# A minibinder on the helices and strands of an EthD family reductase

The surface under the binder was a largely nonpolar patch of helices and neighboring strands, with charged and polar side chains around its rim. It belonged to a bacterial EthD family reductase.

Target sequence: MIRLSVLYPATEGARFDKDYYMANHIPLCREKLGDALRGVSVAFGVSGAAPGSPAPYVCIAHLDFDSVESFQQAFMGAAPALGADLKNYSDIQAVVQVSEVA

Starting binder, 72 residues: DELERFLRQYRRLIRAYEEFKEDYLRRRRRRFFEEDEEEEEEDALSFAFARQIFRILFRLFLRRLRRFLRRR

Every structure here was computed, and every binding outcome was predicted from those models rather than measured.

The binder's second helix laid L45, F49, I53, I56, L57 and L60 along the patch, while its first helix reached target E69, M76 and P80. All substitutions were in the binder, and each mutant was built from and compared with the current lead, the best design up to that point.

## Mutant 1

Here L45R and I53V were examined, and predicted binding was diminished. L45 had rested against target L86, D91, I92 and Q93, whereas arginine kept only D91. The shorter V53 held target F75 and A79 but no longer reached L4. Either loss of nonpolar packing could have mattered, and the starting design remained the lead.

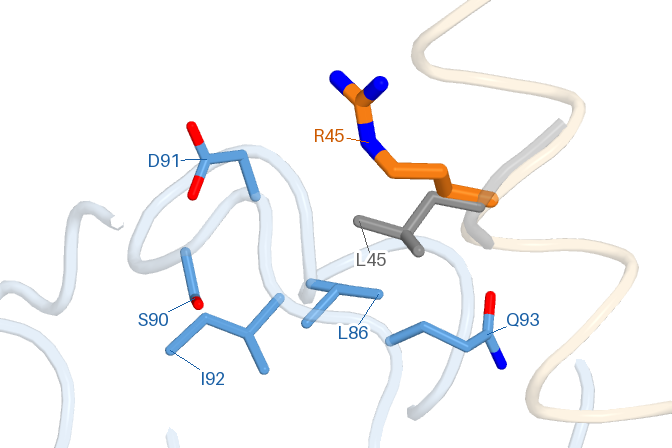
L45R beside target L86, D91, I92 and Q93, with the old side chain gray, the new one orange and target residues blue. Each close-up shows one of several predicted models, with close polar atoms joined by dashes; the text goes by what most predictions agree on, which may be fewer bonds.

## Mutant 2

Given L13I, S46V, F49V and A50P, predicted binding dropped sharply. No reliable complex emerged, so chemistry offered the only clues. Valine lacked both the hydroxyl that S46 had offered to the backbone of target G83 and the reach of the F49 ring, and proline probably disturbed the second helix.

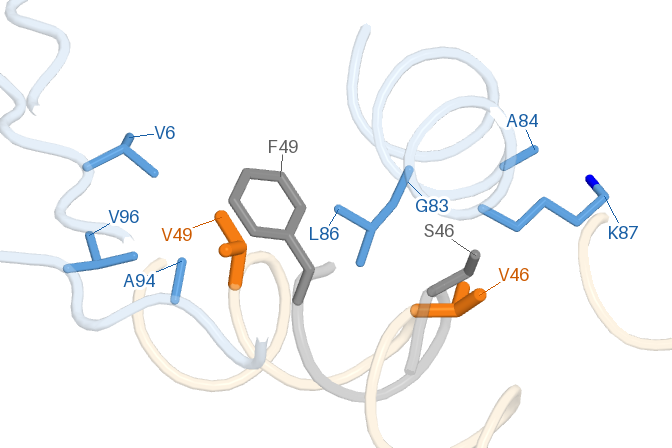
F49V and S46V near target V6, G83, L86 and V96.

## Mutant 3

With A16V and I56F swapped in, the design ended up a far weaker binder in the prediction. A16 had only grazed target M76, while I56 had sat against target V98. The larger side chains may have crowded the interface, but the mutant's placement was too uncertain to tell.

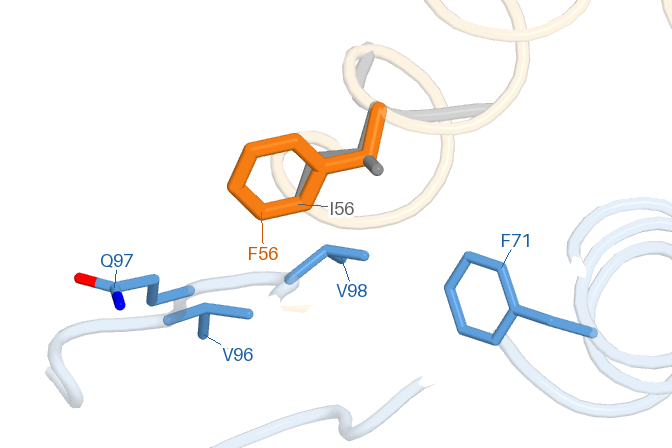
I56F beside target F71, V96, Q97 and V98.

## Mutant 4

In this model, F20W, I53Y, F61W and R64P appeared to leave the binder much worse at binding. W20 still met target P80 and Y53 added target V96, but W61 only brushed target Q72. Proline removed R64's salt bridge to target E69 and hydrogen bond to Q72, and probably strained the helix too.

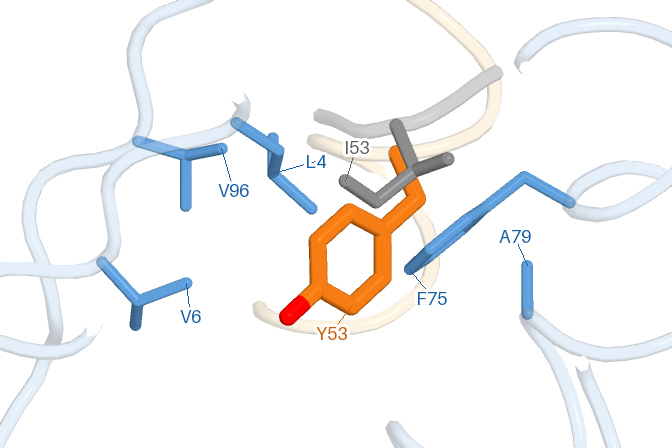
I53Y among target L4, V6, F75, A79 and V96.

## Mutant 5

Next R5E, F20S, E42D and I53L were examined. Predicted binding was greatly diminished, with no dependable bound arrangement. R5E put a negative charge where arginine had paired with target E69, and F20S removed the ring that had covered target P80. Both were plausible costs, though neither was isolated.

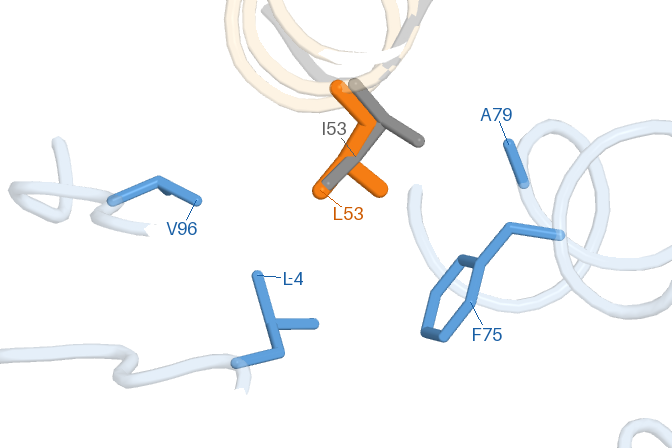
I53L near target L4, F75, A79 and V96.

## Mutant 6

Modelled binding, given L13R, L45Q, L57M and R64S, fell steeply. R13 gained a hydrogen bond to target Q72 and M57 kept most of leucine's partners, but Q45 hardly reached target L86 or D91. S64 left the interface, and binder R5 and Q9 also let go of target E69. Both ends of the interface seemed to have loosened.

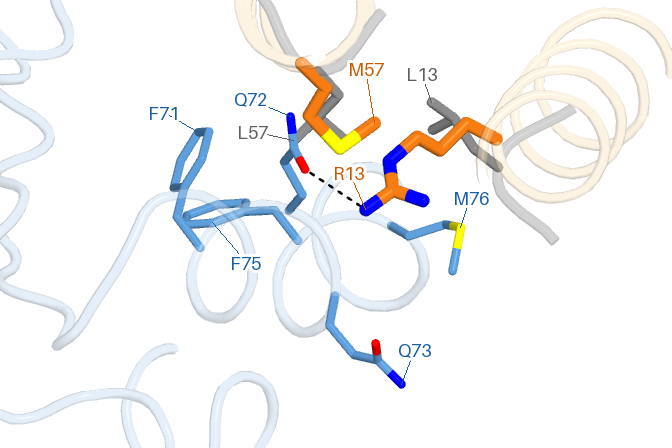
L57M and L13R beside target F71, Q72, F75 and M76.

## Mutant 7

Swapping in F49L, I56R and F61Y gave a much weaker predicted binder, which could not be placed with confidence. Leucine shrank the side chain that had spanned target L82, G83, L86 and V96. Arginine brought a charge to the position facing target V98, probably a poor match for that nonpolar neighbor.

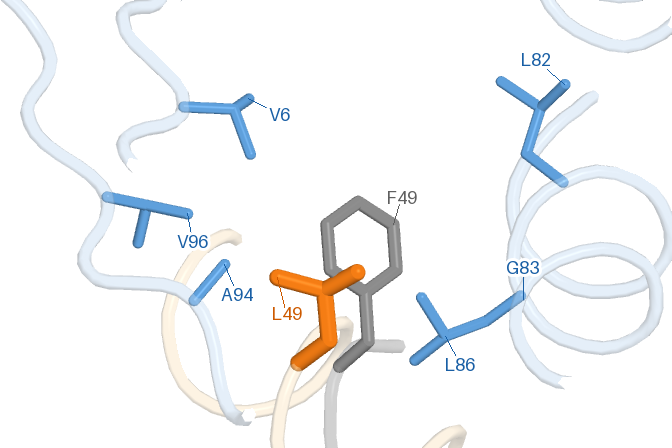
F49L among target V6, L82, G83, L86 and V96.

## Mutant 8

In the model, Q9P, L45T, F49L and R64Y appeared to make binding far worse, and no trustworthy complex formed. Q9 and R64 had both bonded to target E69, while L45 and F49 had both covered target L86. The mutant thus altered both regions while putting a likely helix breaker into the first helix.

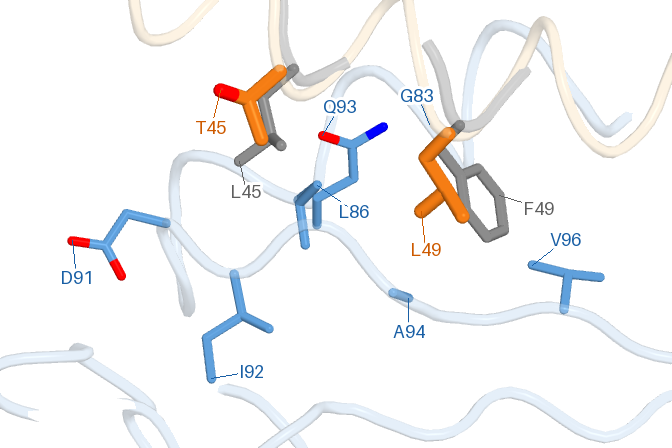
F49L and L45T near target G83, L86, Q93 and V96.

## Mutant 9

Here L45R, A48N and L57M were examined, and predicted binding was enhanced. A48 had made no lasting contact, but asparagine lay against target Q93 and hydrogen-bonded to it. The flexible M57 covered target F71, Q72, F75 and M76, as leucine had, and R45 again met only target D91. Nearby, binder F49 gained target A94 and binder I56 gained target F71.

Since L45R and L57M had each appeared in losing mutants, the new pairing of amides was a tempting explanation, though an unproven one. All three substitutions were carried forward as the current lead.

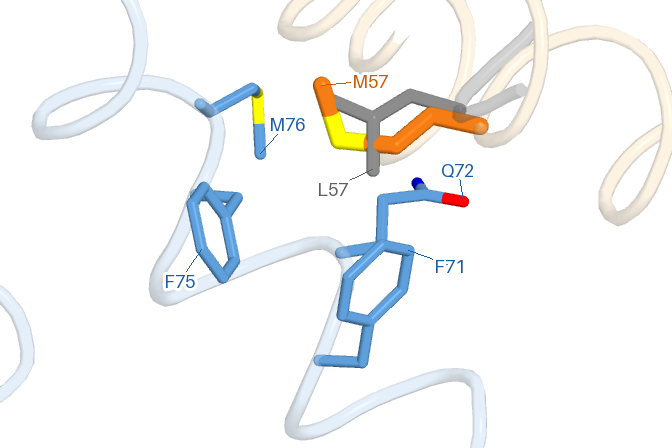
L57M against target F71, Q72, F75 and M76.

## Mutant 10

Given L13F, N48S, F49L and Q52M, computed binding dropped a long way. In the current lead, F49 had pressed against target V6, G83 and A94, but leucine merely skimmed the area. M52 lost glutamine's hydrogen bond to the backbone of target A94, and S48 kept its bond to target Q93 without the packing. F13 still met target M76, so the damage probably lay around the strands.

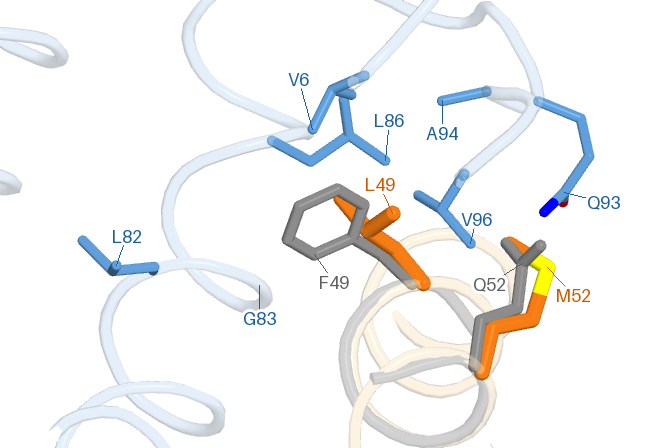
F49L and Q52M near target V6, G83, A94 and V96.

## Mutant 11

With F54A, M57R and F61W swapped in, the binder came out far weaker in the prediction. A54 no longer reached target P80. R57 hydrogen-bonded to target Q72 but gave up M76, as did binder L13 and A16. The added polar bonds apparently could not repay the lost nonpolar cover.

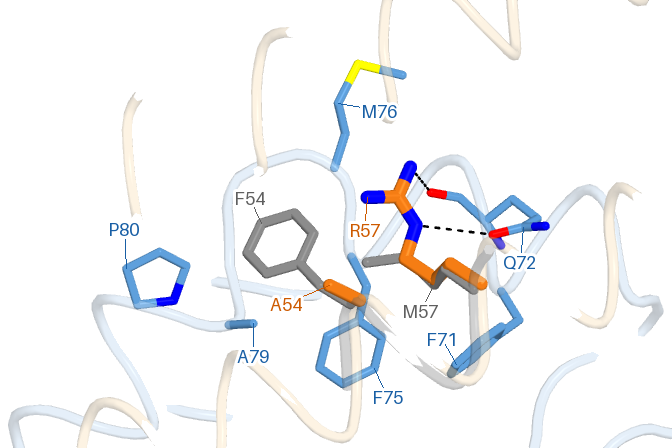
M57R and F54A beside target Q72, F75, M76 and P80.

## Mutant 12

In this model, Q9L and L13I appeared to leave the binder better at binding. L9 traded a hydrogen bond with target E69 for packing against Q72. I13 kept target M76 and added Q72, and binder F54 now reached M76 too. Closer nonpolar cover of this target helix may have outweighed an exposed hydrogen bond. Both substitutions joined the current lead.

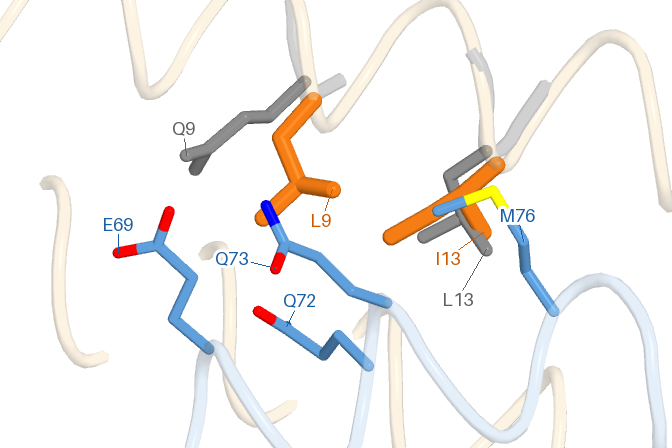
Q9L and L13I facing target E69, Q72, Q73 and M76.

## Mutant 13

Then E18R, R26E, F61G and R72Q were examined, and predicted binding was enhanced. Binder positions 18, 26 and 72 had no persistent target contact before or after, and position 61 only grazed the target's Q72 either way. Binder L9 gained target Q73 while binder I53 lost target V96. The contacts did not explain the gain, but all four substitutions were kept.

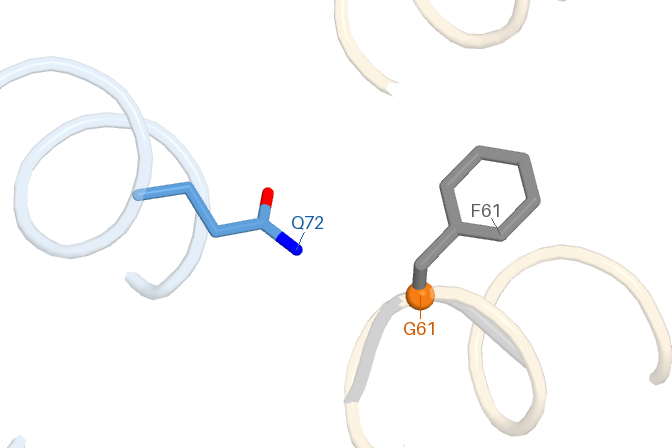
F61G beside target Q72.

## Mutant 14

Predicted binding, given R45Y and S46Y, fell sharply. Position 45 moved from target D91 to Q93. Y46 lay on target G83 and K87 but lacked serine's hydrogen bond to the G83 backbone. A bulky ring probably suited this close approach less well than a small hydroxyl had.

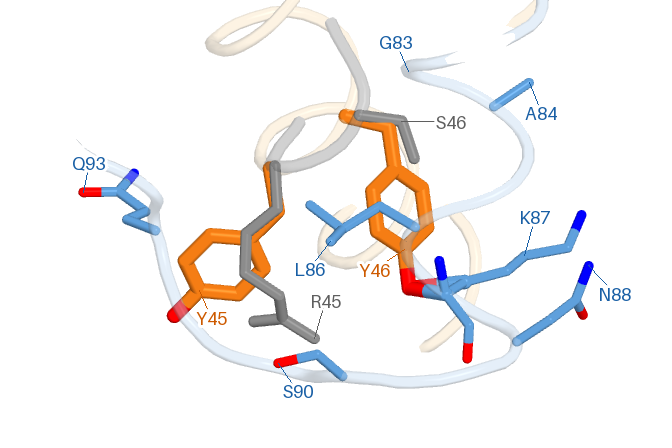
S46Y and R45Y near target G83, L86, K87 and Q93.

## Mutant 15

Swapping in R28K, S46G, I53V and M57A produced a far weaker modelled binder. Position 28 stayed clear of the interface. G46 lost the hydrogen bond to target G83, V53 again fell short of target L4, and A57 gave up packing on target F71, Q72, F75 and M76. The smaller side chains probably left the interface underfilled.

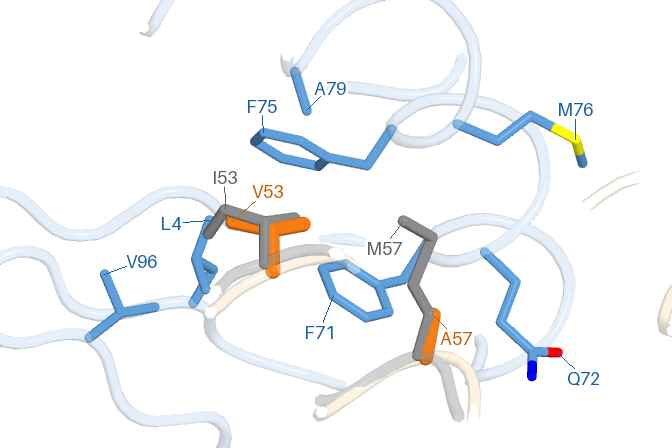
I53V and M57A among target L4, F71, F75, M76 and A79.

## Mutant 16

In the model, I13T, R45F, A50V and G61R appeared to leave binding much worse. Yet F45 spread over target L86 and S90 through Q93, R61 formed a salt bridge with target E69, and V50 kept target A79. Meanwhile, binder T13, F49 and Q52 lost their respective contacts with target Q72, G83 and A94. Added bulk may have shifted the second helix, buying contacts at the edges at the center's expense.

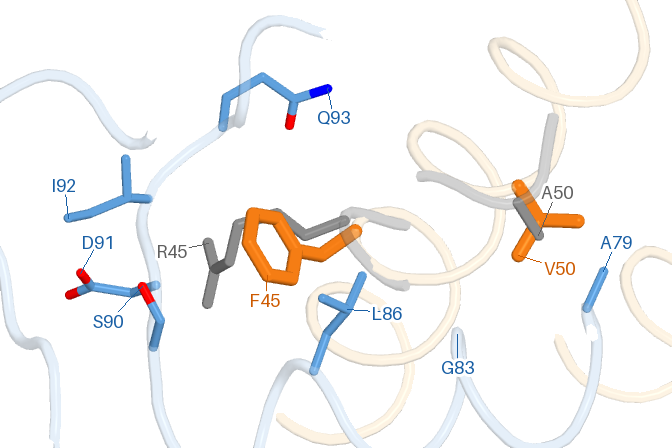
R45F and A50V near target A79, L86, D91 and Q93.

## Mutant 17

Here A16R and E42R were examined, and predicted binding was essentially unaffected. Position 16 still rested on target M76, and position 42 on target K87. The tolerated charge reversal suggested that pairing with K87 mattered little, although opposing effects could have cancelled. The current lead was retained.

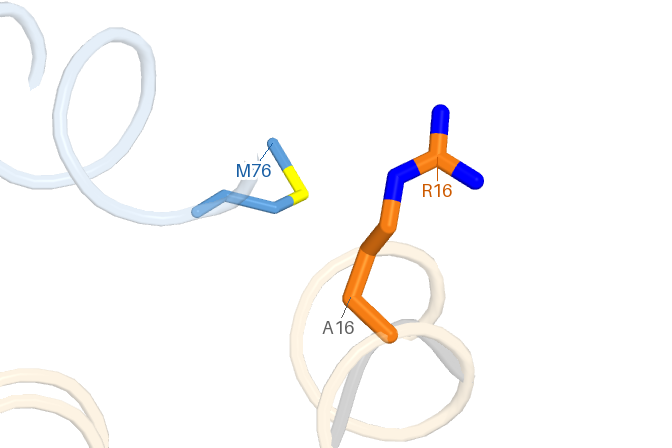
A16R beside target M76.

## What the target asked of a binder

The best design was mutant 13, with a confidently modelled interface and far better predicted binding than the start. It carried Q9L, L13I, E18R, R26E, L45R, A48N, L57M, F61G and R72Q.

Final sequence: DELERFLRLYRRIIRAYREFKEDYLERRRRRFFEEDEEEEEEDARSFNFARQIFRIMFRLGLRRLRRFLRRQ

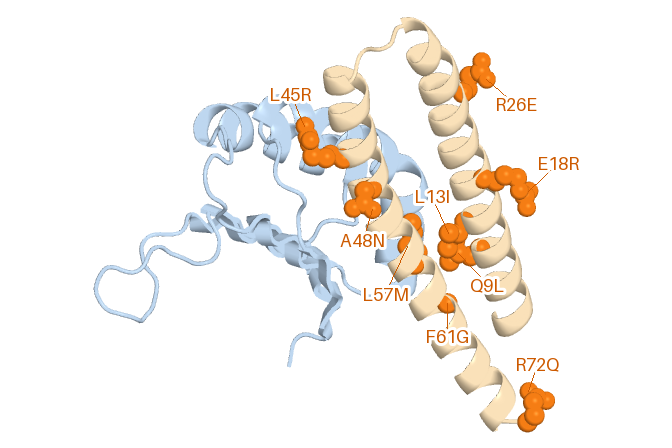
The final complex, with the target pale blue, the binder pale orange and side chains that differ from the start as orange spheres.

Because substitutions always came in groups, the preferences at single positions remained inferences. The predictions favored a nonpolar ridge on the binder's second helix: an aromatic F49 over target V6 and G83, I53 reaching target L4 and F75, I56 on target V96 and V98, and methionine or leucine at 57 across target F71, F75 and M76. Around that ridge, they favored aliphatic side chains at binder 9 and 13 against target Q72 and M76, with binder F20 and F54 retained over target P80.

At the rim, the favored design used compact polar groups, with binder S46 and Q52 bonding to the target backbone and binder N48 to target Q93. Binder R5 and R64 supplied positive charge for target E69. The predictions went against mutants that put proline in a helix, shrank or charged the nonpolar ridge, or added bulk at binder 46 or 50, even when new contacts appeared elsewhere.